The target is a BLUF domain-containing protein from Roseococcus suduntuyensis.

Target sequence: MLHSLTYVSLATQADPDLLERQAHEIAAASSVRNRQDGLTGALAVGGGWFAQVLEGPAGILLATFDRLLRDRRHTDIRVIEFVPTVTRGFAGWSMACSGKMPPGLIAEAAAAYAAREAAGLCSTAVHGQSLCRAMLARIAPAEESLASLRVRVG

Starting minibinder: MTKKELKKELDKFEKEFDEEFPEKAKKEIQKEFDAVEKSIKENDDIDELLAALLDLLLRTYRIEEKAEKQ

Structure prediction before any mutation:
């Protein structure tokens, strides 16, 4: 069964132009690994944060997430969504780079996670949908990306 | 994914923890692993167990991060 994992994390690179370049480099390197592991996804940056979506078998996602937790290029990792999915939203990309996103969008997801963690409730699914929708819009035709996002909300 | 596969993943992560985490944090992290192992034995909801494994990885990462900053 496929799962979708969405997380945001604080980038350790402080220079916005260097960070955007770094995001493209990370996406390219991740694409090679993800192709081998049967994963699809996308990476974006905004306001000093990364946003990443990964899709694939749950066991592979868990192993990949464990490696990502130890990557020194980010810290303060916040899982926005980890859910079963019927189809892949990023089926054509082992790791697309959505590039620079609006600064507030990723920050809102990170803030919503902090509020959820303090309250002990999960209410970040809307933010996960918004992030995926925005990331797809920057790399795919708008009609196709909207249809993919609706399937994943399930 | 089956309970056997989930147990294999838990054991793999536990071995990784033993190799990488500071000695001070090992007892705290071991309690977390033991709780998830108990859940695997007692709970049949695979999706719930998968969520527990993800949360375990995140919690162990945070314990390690806090210990390294001190």
């Amino acid at each position: 069964m496929l799962h979708s994992l969405t997380y945001v994390s604080l980038a350790t690179q402080a220079d916005p132009d260097l960070l955007e370049r770094q995001a493209h480099e990370i996406a390219a390197a991740s694409s090679v690994r993800n192709r081998q592991d049967g994963l699809t996804g996308a990476l974006a940056v905004g306001g000093g944060w990364f946003a990443q979506v990964l899709e694939g078998p749950a066991g592979i996602l868990l192993a990949t997430f464990d490696r990502l937790l130890r990557d020194r290029r980010h810290t303060d990792i916040r899982v926005i969504e980890f859910v079963p999915t019927v189809t892949r939203g990023f089926a054509g990309w082992s790791m697309a780079c959505s590039g620079k996103m609006p600064p507030g969008l990723i920050a809102e997801a990170a803030a919503a996670y902090a509020a959820r963690e303090a309250a002990g409730l999960c209410s970040t699914a809307v933010h996960g949908q918004s992030l995926c929708r925005a990331m797809l819009a920057r790399i795919a035709p708008a009609e196709e990306s909207l249809a993919s996002l609706r399937v994943r909300v399930g | 994914m089956t309970k056997k596969e989930l147990k294999k993943e838990l054991d793999k992560f536990e071995k990784e923890f033993d190799e990488e985490f500071p000695e001070k944090a090992k007892k705290e992290i071991q309690k977390e692993f033991d709780a998830v192992e108990k859940s695997i034995k007692e709970n049949d909801d695979i999706d719930e167990l998968l969520a527990a494994l993800l949360d375990l990885l995140l919690r162990t990462y945070r314990i390690e991060e806090k210990a390294e900053k001190q």

All structures and effects on binding described here are computed estimates, untested by experiment.

## Candidate 1

What is the expected binding outcome of Glu16→His and Tyr61→Ile in the binder?

Probably diminished binding. In the first helix, His16 replaces a repulsion from the target's Asp66 with a hydrogen bond and rests against Arg70. In the third helix, however, Tyr61 touches the target's Leu69 and Ile77, while the shorter Ile61 reaches only Leu69. That loss may outweigh the gain, and the starting design stays.

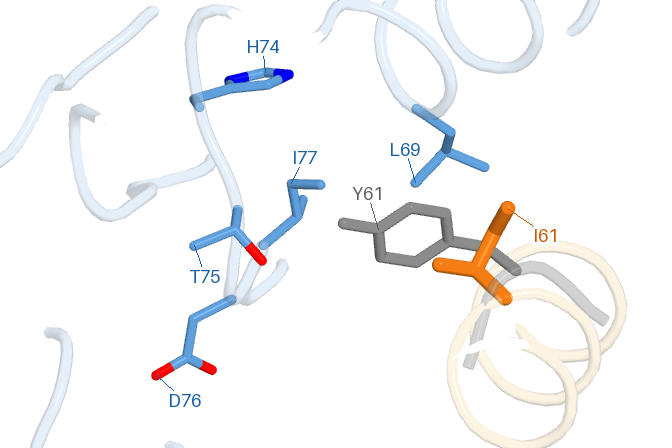
Tyr61→Ile near the target's Leu69 and Ile77, with the old side chain gray, the new one orange and target residues blue. The close-ups each come from a single predicted structure, whose polar contacts are dashed; the text follows the consensus of the predictions, so the two can differ.

## Candidate 2

Would a variant with Leu54→Phe and Leu57→Gln outcompete the starting design?

No, it is predicted to lose badly. Leu54 sits in a hydrophobic patch formed by the target's Leu62, Phe65, Val79 and Phe82, and Leu57 lies against Phe65 and Asp66. The variant cannot be placed reliably, so added bulk and lost hydrophobicity are only possible explanations.

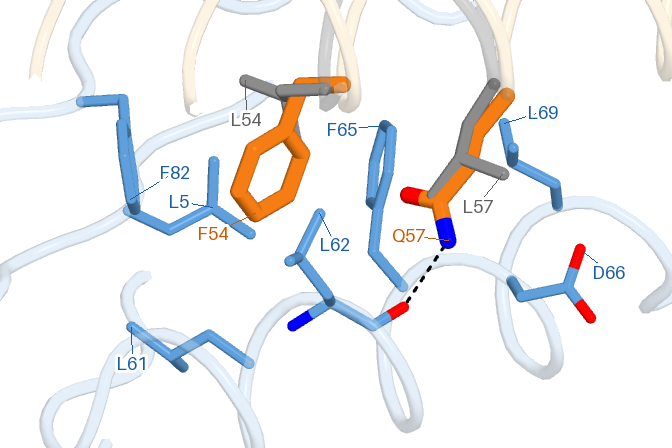
Leu54→Phe and Leu57→Gln near the target's Leu62, Phe65 and Phe82.

## Candidate 3

Is a variant with Glu20→Asp, Leu54→Ala and Glu65→His better, worse or the same?

Worse, by prediction. Ala54 retains only the target's Phe82, probably leaving the patch underfilled, while binder positions 20 and 65 have little contact before or after. The binder's Arg62 also loses its hydrogen bond to the target's Tyr113, and Tyr61 trades Ile77 for Arg70 and the Leu69 backbone.

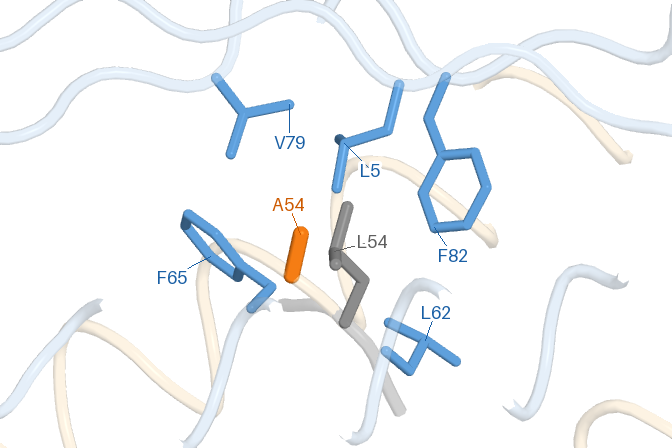
Leu54→Ala beside the target's Leu62, Phe65, Val79 and Phe82.

## Candidate 4

Would Leu50→Ala, Leu58→Phe and Tyr61→Leu make a stronger or a weaker candidate?

Much weaker, the modeling suggests. The original residues line the third helix, touching the target's Ala58, Val79 and the Leu69 and Ile77 pair, respectively. Resizing them together may spoil the fit, but no dependable binding arrangement emerges to show how.

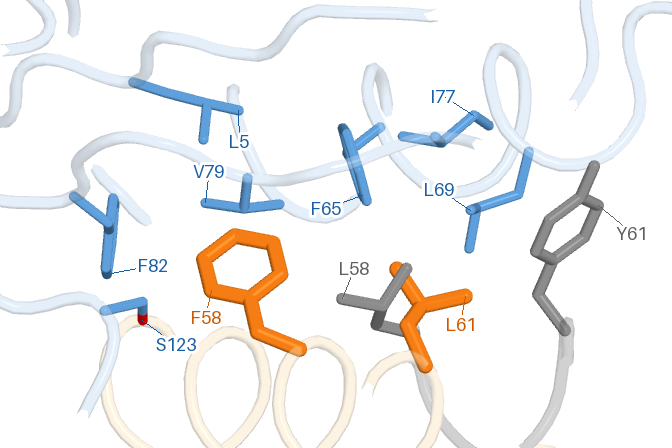
Leu58→Phe and Tyr61→Leu near the target's Leu69, Ile77 and Val79.

## Candidate 5

How are Glu16→Lys and Phe17→Tyr expected to affect binding?

They probably improve it. Lys16 turns the repulsion from the target's Asp66 into a salt bridge. Phe17 has no lasting target contact, but Tyr17 lies against Asp66 and hydrogen-bonds to it. Both mutations suit an acidic partner, which plausibly offsets lost contacts from the binder's Met1 and Leu57. This becomes the best design so far.

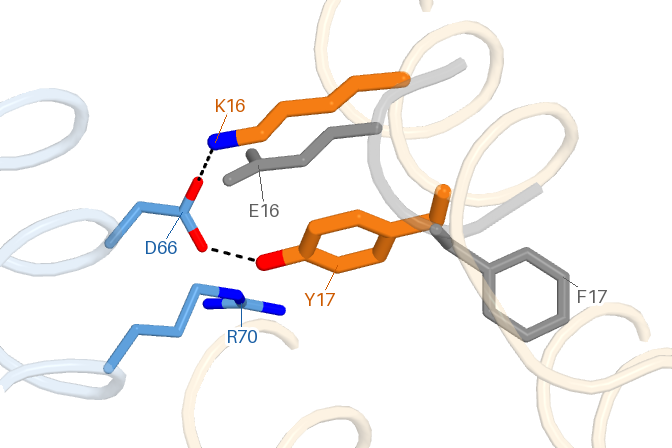
Glu16→Lys and Phe17→Tyr near the target's Asp66 and Arg70.

## Candidate 6

Would a variant with Lys16→His, Phe21→Gly and Arg62→Tyr beat the best design so far?

No, it would plausibly lose by a wide margin. Lys16 pairs with the target's Asp66, while Arg62 pairs with Glu117 and hydrogen-bonds to Tyr113 and the Ile77 backbone. Phe21, in a loop, only grazes the target's Arg70. Removing both positive charges may be the trouble, though the modeled complex is too uncertain to tell.

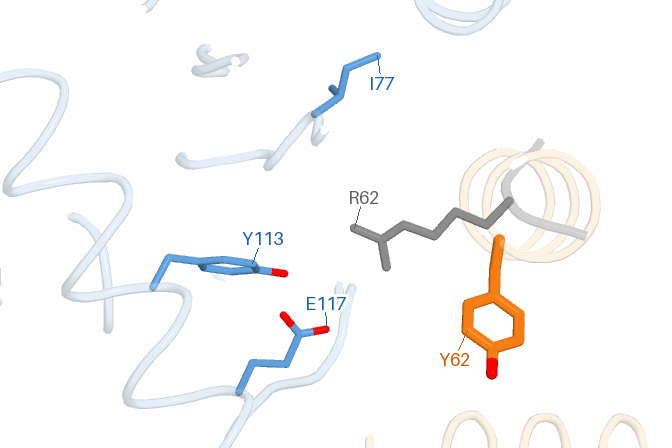
Arg62→Tyr near the target's Ile77, Tyr113 and Glu117.

## Candidate 7

Do Tyr17→Asp, Ala51→Gln and Leu54→Phe leave binding better, worse or the same?

Worse, as modeled. Asp17 gives up the hydrogen bond and packing with the target's Asp66, whose charge it now shares. Position 51 still only brushes the target's Phe82. Phe54 keeps leucine's partners and adds Leu5, so the ring can be accommodated, and the cost may lie at position 17.

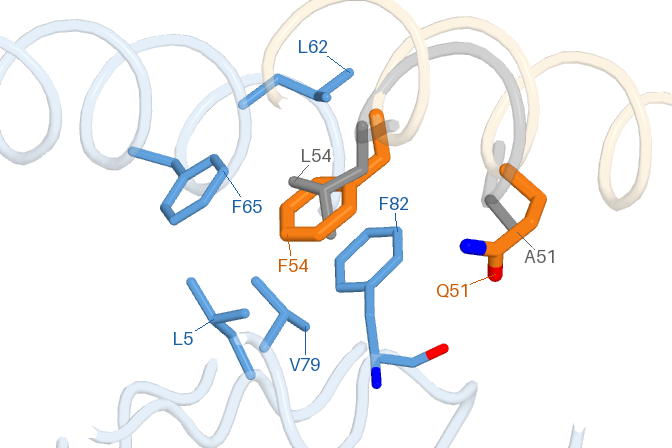
Leu54→Phe and Ala51→Gln near the target's Leu5, Phe65 and Phe82.

## Candidate 8

Is a candidate with Leu54→Met, Tyr61→Glu and Glu64→Tyr stronger or weaker?

Its predicted binding is weaker. Met54 covers the same patch and also reaches the target's Leu5. Glu61 still touches Leu69, and both it and the binder's Glu20 form salt bridges with the target's Arg70, replacing the one from Glu64. Tyr64 finds no steady partner. These contacts do not readily explain the decline.

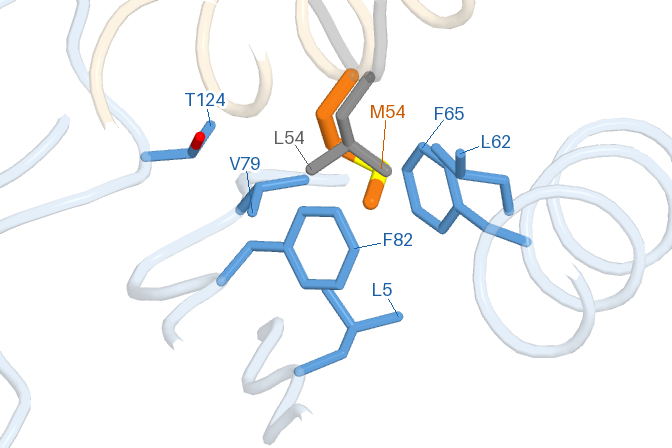
Leu54→Met among the target's Leu5, Leu62, Phe65, Val79 and Phe82.

## Candidate 9

What should be expected from Phe13→Tyr and Tyr61→His?

Probably improved binding. Tyr13 stays against the target's Asp66 and, though it leaves Leu62, its hydroxyl bonds to the Ala63 backbone. His61 keeps touching the target's Leu69 and adds a hydrogen bond to its backbone.

Rings with polar groups seem to suit both sites, despite some costs: Glu64 loses its salt bridge to the target's Arg70, Lys16 comes near that same positive charge, and Tyr17 stops packing against Asp66. Both mutations carry forward.

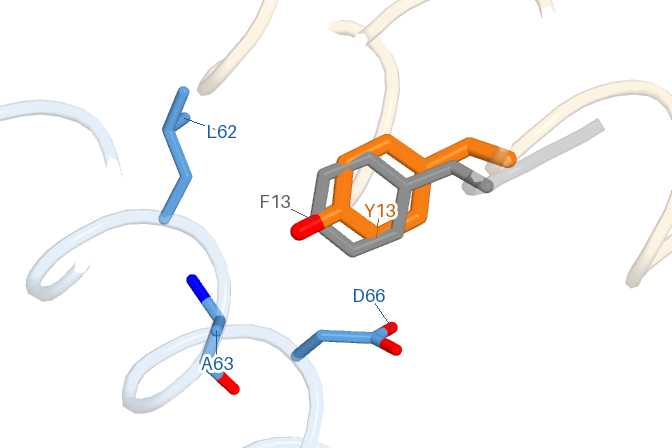
Phe13→Tyr beside the target's Leu62, Ala63 and Asp66.

## Candidate 10

Would a variant with Asp47→Asn, Leu49→Gly and Asp55→Glu outcompete the best design so far?

Yes, it is predicted to. Early in the third helix, Asn47 keeps its contact with the target's Pro84 and gains a hydrogen bond to His3. Unlike the shorter aspartate, Glu55 reaches the target's Arg116 for a salt bridge, albeit near the negative Glu117. Position 49 stays out of contact, and Tyr13 settles against the target's Leu62. The new polar links probably help, and all three mutations are kept.

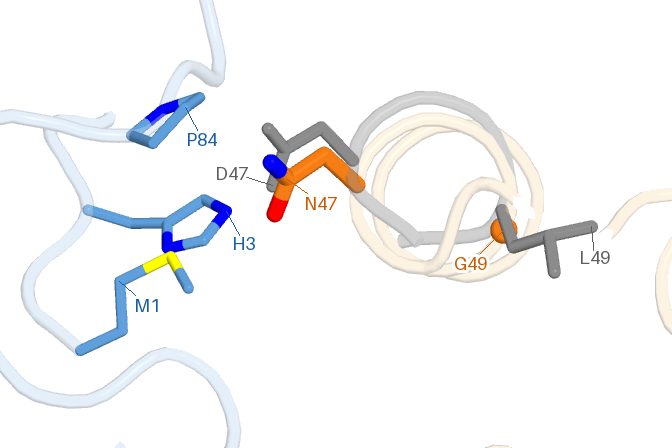
Asp47→Asn and Leu49→Gly, with the target's Met1, His3 and Pro84.

## Candidate 11

Is a variant with Glu9→Tyr and Glu55→Ser better, worse or the same?

It is predicted to be worse. Glu9 only skims the target's Leu62, whereas Tyr9 rests on Gly59. But the short, neutral Ser55 loses the Arg116 salt bridge, and Tyr13 slips off Leu62. The bridge may be worth more than relief from the repulsion of the target's Glu117.

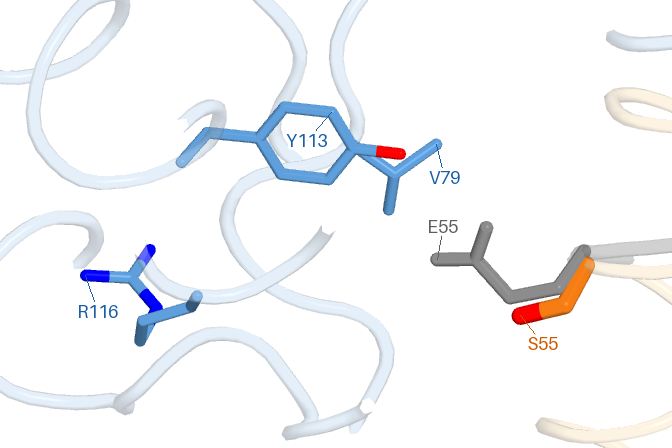
Glu55→Ser near the target's Val79, Tyr113 and Arg116.

## Candidate 12

Would Tyr13→Phe and Leu53→Phe strengthen or weaken the candidate?

They are expected to weaken it greatly. Without a hydroxyl, Phe13 loses the bond to the target's Ala63 backbone; it also leaves Leu62, keeping only Asp66. Phe53 touches Leu62 as leucine does, and the binder's Leu57 gains contact with Phe65 and Asp66. The hydroxyl looks valuable, although bulk at position 53 could also hurt.

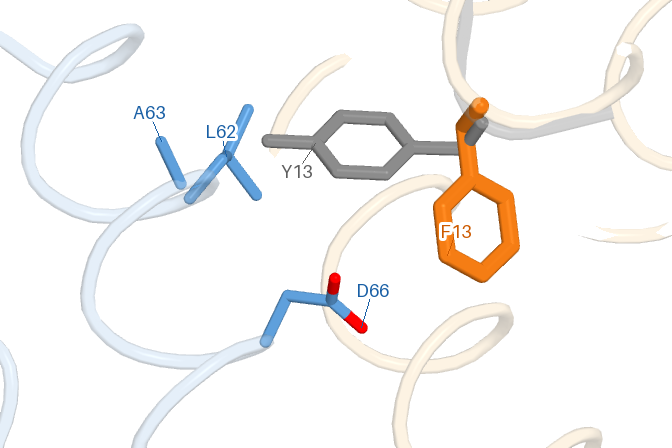
Tyr13→Phe beside the target's Leu62, Ala63 and Asp66.

## Candidate 13

What is the expected outcome of Lys16→Ser, Phe21→Asn and Leu53→Ala?

Probably much diminished binding. Ser16 loses the salt bridge to the target's Asp66, Asn21 loses a faint contact with Arg70, and Ala53 still touches Leu62. The binder shifts, and the unchanged Tyr13 loses all its target contacts, suggesting that it depends on support from surrounding residues.

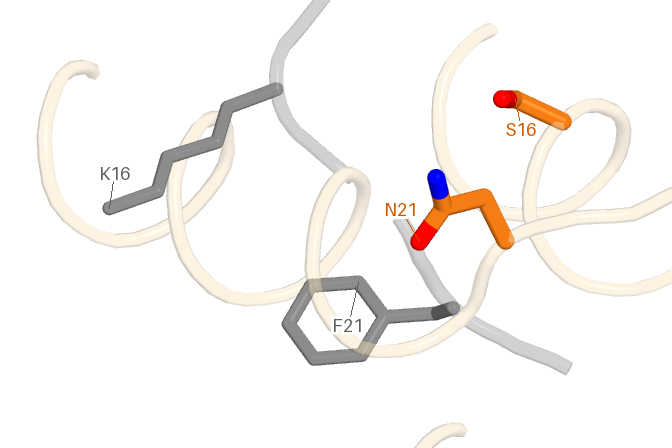
Lys16→Ser and Phe21→Asn, with the old binder laid onto the new pose and no target residue close enough to draw.

## Candidate 14

Would a variant with Glu19→Asp and Leu54→Ile beat the best design so far?

Plausibly not; their predictions are about even. Position 19 stays clear of the target, and Ile54 exchanges the target's Val79 for Leu5 while keeping the rest of the patch. The binder's Leu50 gains Phe82, Glu55 bonds to Tyr113, and Leu58 loses Phe65. A similarly sized hydrophobic residue seems tolerated, but neither mutation is kept.

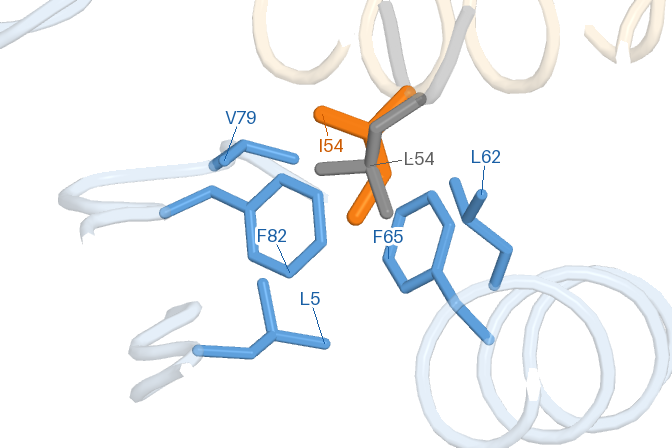
Leu54→Ile among the target's Leu5, Leu62, Phe65, Val79 and Phe82.

## Candidate 15

Do Leu53→Met, Arg62→Glu and Glu65→Ala make binding better, worse or the same?

Worse, in the model. Met53 preserves contact with the target's Leu62, and Ala65 gives up only a marginal one with Thr75. The likelier cause is Glu62, which loses arginine's hydrogen bonds to the target's Tyr113 and Ile77 backbone. Glutamate accepts hydrogen bonds, so it cannot take over as a donor.

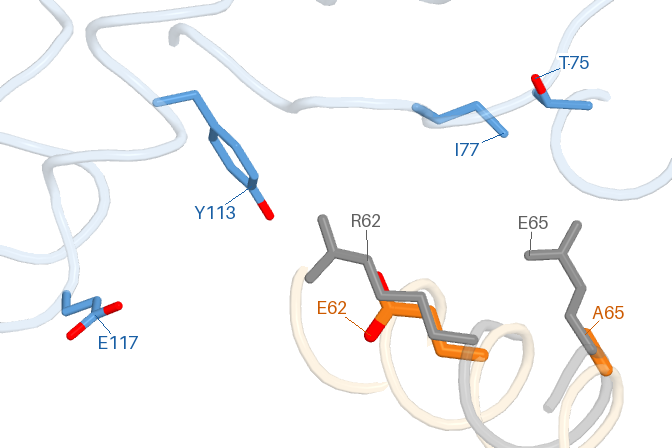
Arg62→Glu and Glu65→Ala near the target's Thr75, Ile77, Tyr113 and Glu117.

## Candidate 16

Is a candidate with Leu50→Tyr, Leu53→Asn and Leu54→Tyr stronger or weaker?

Far weaker, the prediction suggests. These leucines cover the target's Ala58, Leu62 and the adjoining hydrophobic patch. Bulky tyrosines and a polar asparagine probably fit this surface poorly, but without a credible docked structure no single mutation can be blamed.

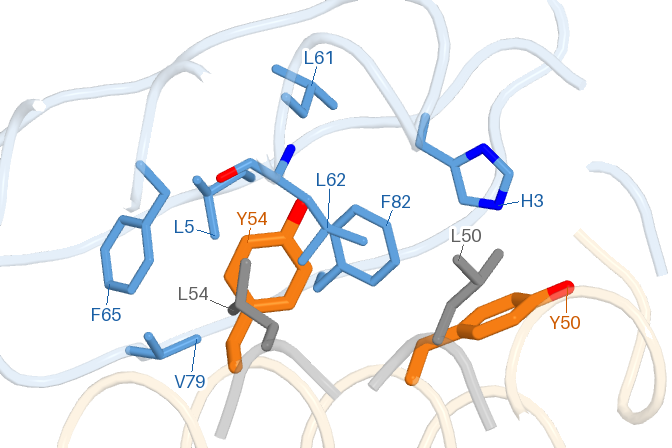
Leu54→Tyr and Leu50→Tyr near the target's Leu62, Phe65 and Phe82.

## Candidate 17

How are Met1→Tyr and Leu54→Met expected to change binding?

They probably diminish it. At the binder's tip, Tyr1 turns a slight contact with the target's Gly59 into a hydrogen bond to its backbone. Met54 again adds Leu5, and Glu55 bonds to the target's Tyr113. These gains leave the result unexplained, though immobilizing a flexible methionine or chain end could carry a cost.

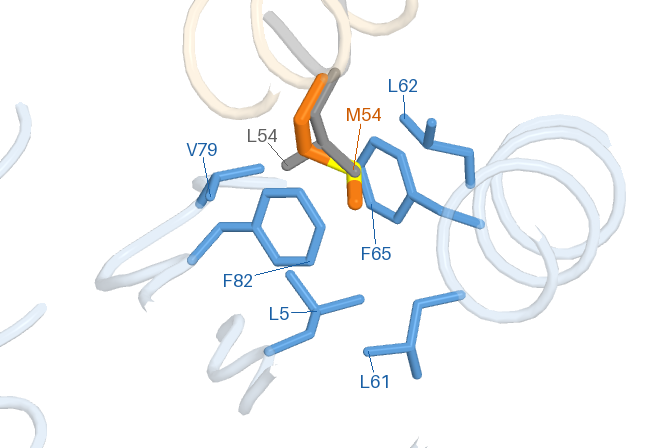
Leu54→Met near the target's Leu5, Leu62, Phe65 and Phe82.

## Candidate 18

Would a variant with Tyr13→Asn, Glu20→Trp and Ala51→Leu outcompete the best design so far?

No, it is predicted to fall far behind. Asn13 loses all of tyrosine's contacts with the target's Leu62, Ala63 and Asp66, suggesting that polarity without the ring's reach is insufficient. Trp20 leans more fully on the target's Arg70, while Leu51, like alanine, hardly meets Phe82.

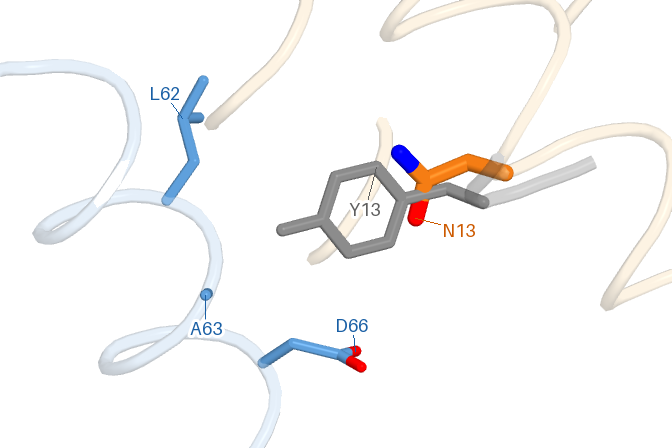
Tyr13→Asn near the target's Leu62, Ala63 and Asp66.

## What does this target want from a binder?

Candidate 10 is the best overall, with a confidently modeled interface and predicted binding far better than at the start. It carries Phe13→Tyr, Glu16→Lys, Phe17→Tyr, Asp47→Asn, Leu49→Gly, Asp55→Glu and Tyr61→His.

Final sequence: MTKKELKKELDKYEKKYDEEFPEKAKKEIQKEFDAVEKSIKENDDINEGLAALLELLLRTHRIEEKAEKQ

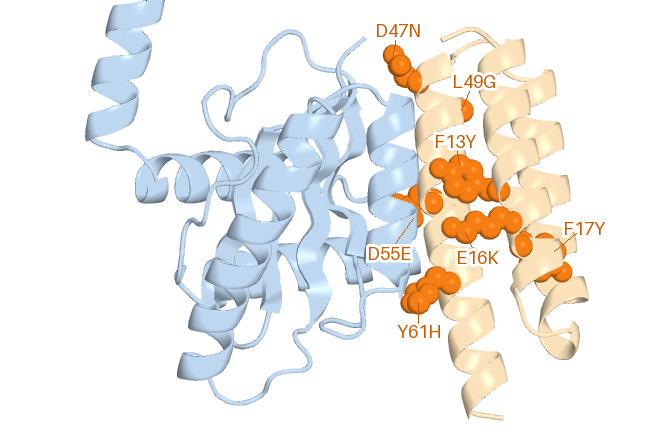
The final complex, with the target pale blue, the binder pale orange and side chains that differ from the start as orange spheres.

The predictions favor a hydrophobic third helix, with leucines at binder positions 50, 53, 54 and 58 covering the target's Ala58, Leu62, Phe65, Ile77, Val79 and Phe82. Position 54 is central and seems to accept isoleucine too.

Around this core, they favor well-placed polar groups. In the first helix, Tyr13 reaches the target's Ala63 backbone and Lys16 pairs with Asp66; Tyr17 is retained, though it is not among the final main contacts. In the third, Asn47 bonds to the target's His3, Glu55 to Arg116, His61 to the Leu69 backbone, and Arg62 to Tyr113 and the Ile77 backbone.

They disfavor shrinking the core leucines or swapping them for aromatic or polar residues, acids at binder positions 16, 17 or 62, and giving up Tyr13 or Glu55. Extra contacts alone do not ensure a better prediction. Since every candidate combines mutations, each preference for an individual residue remains an inference.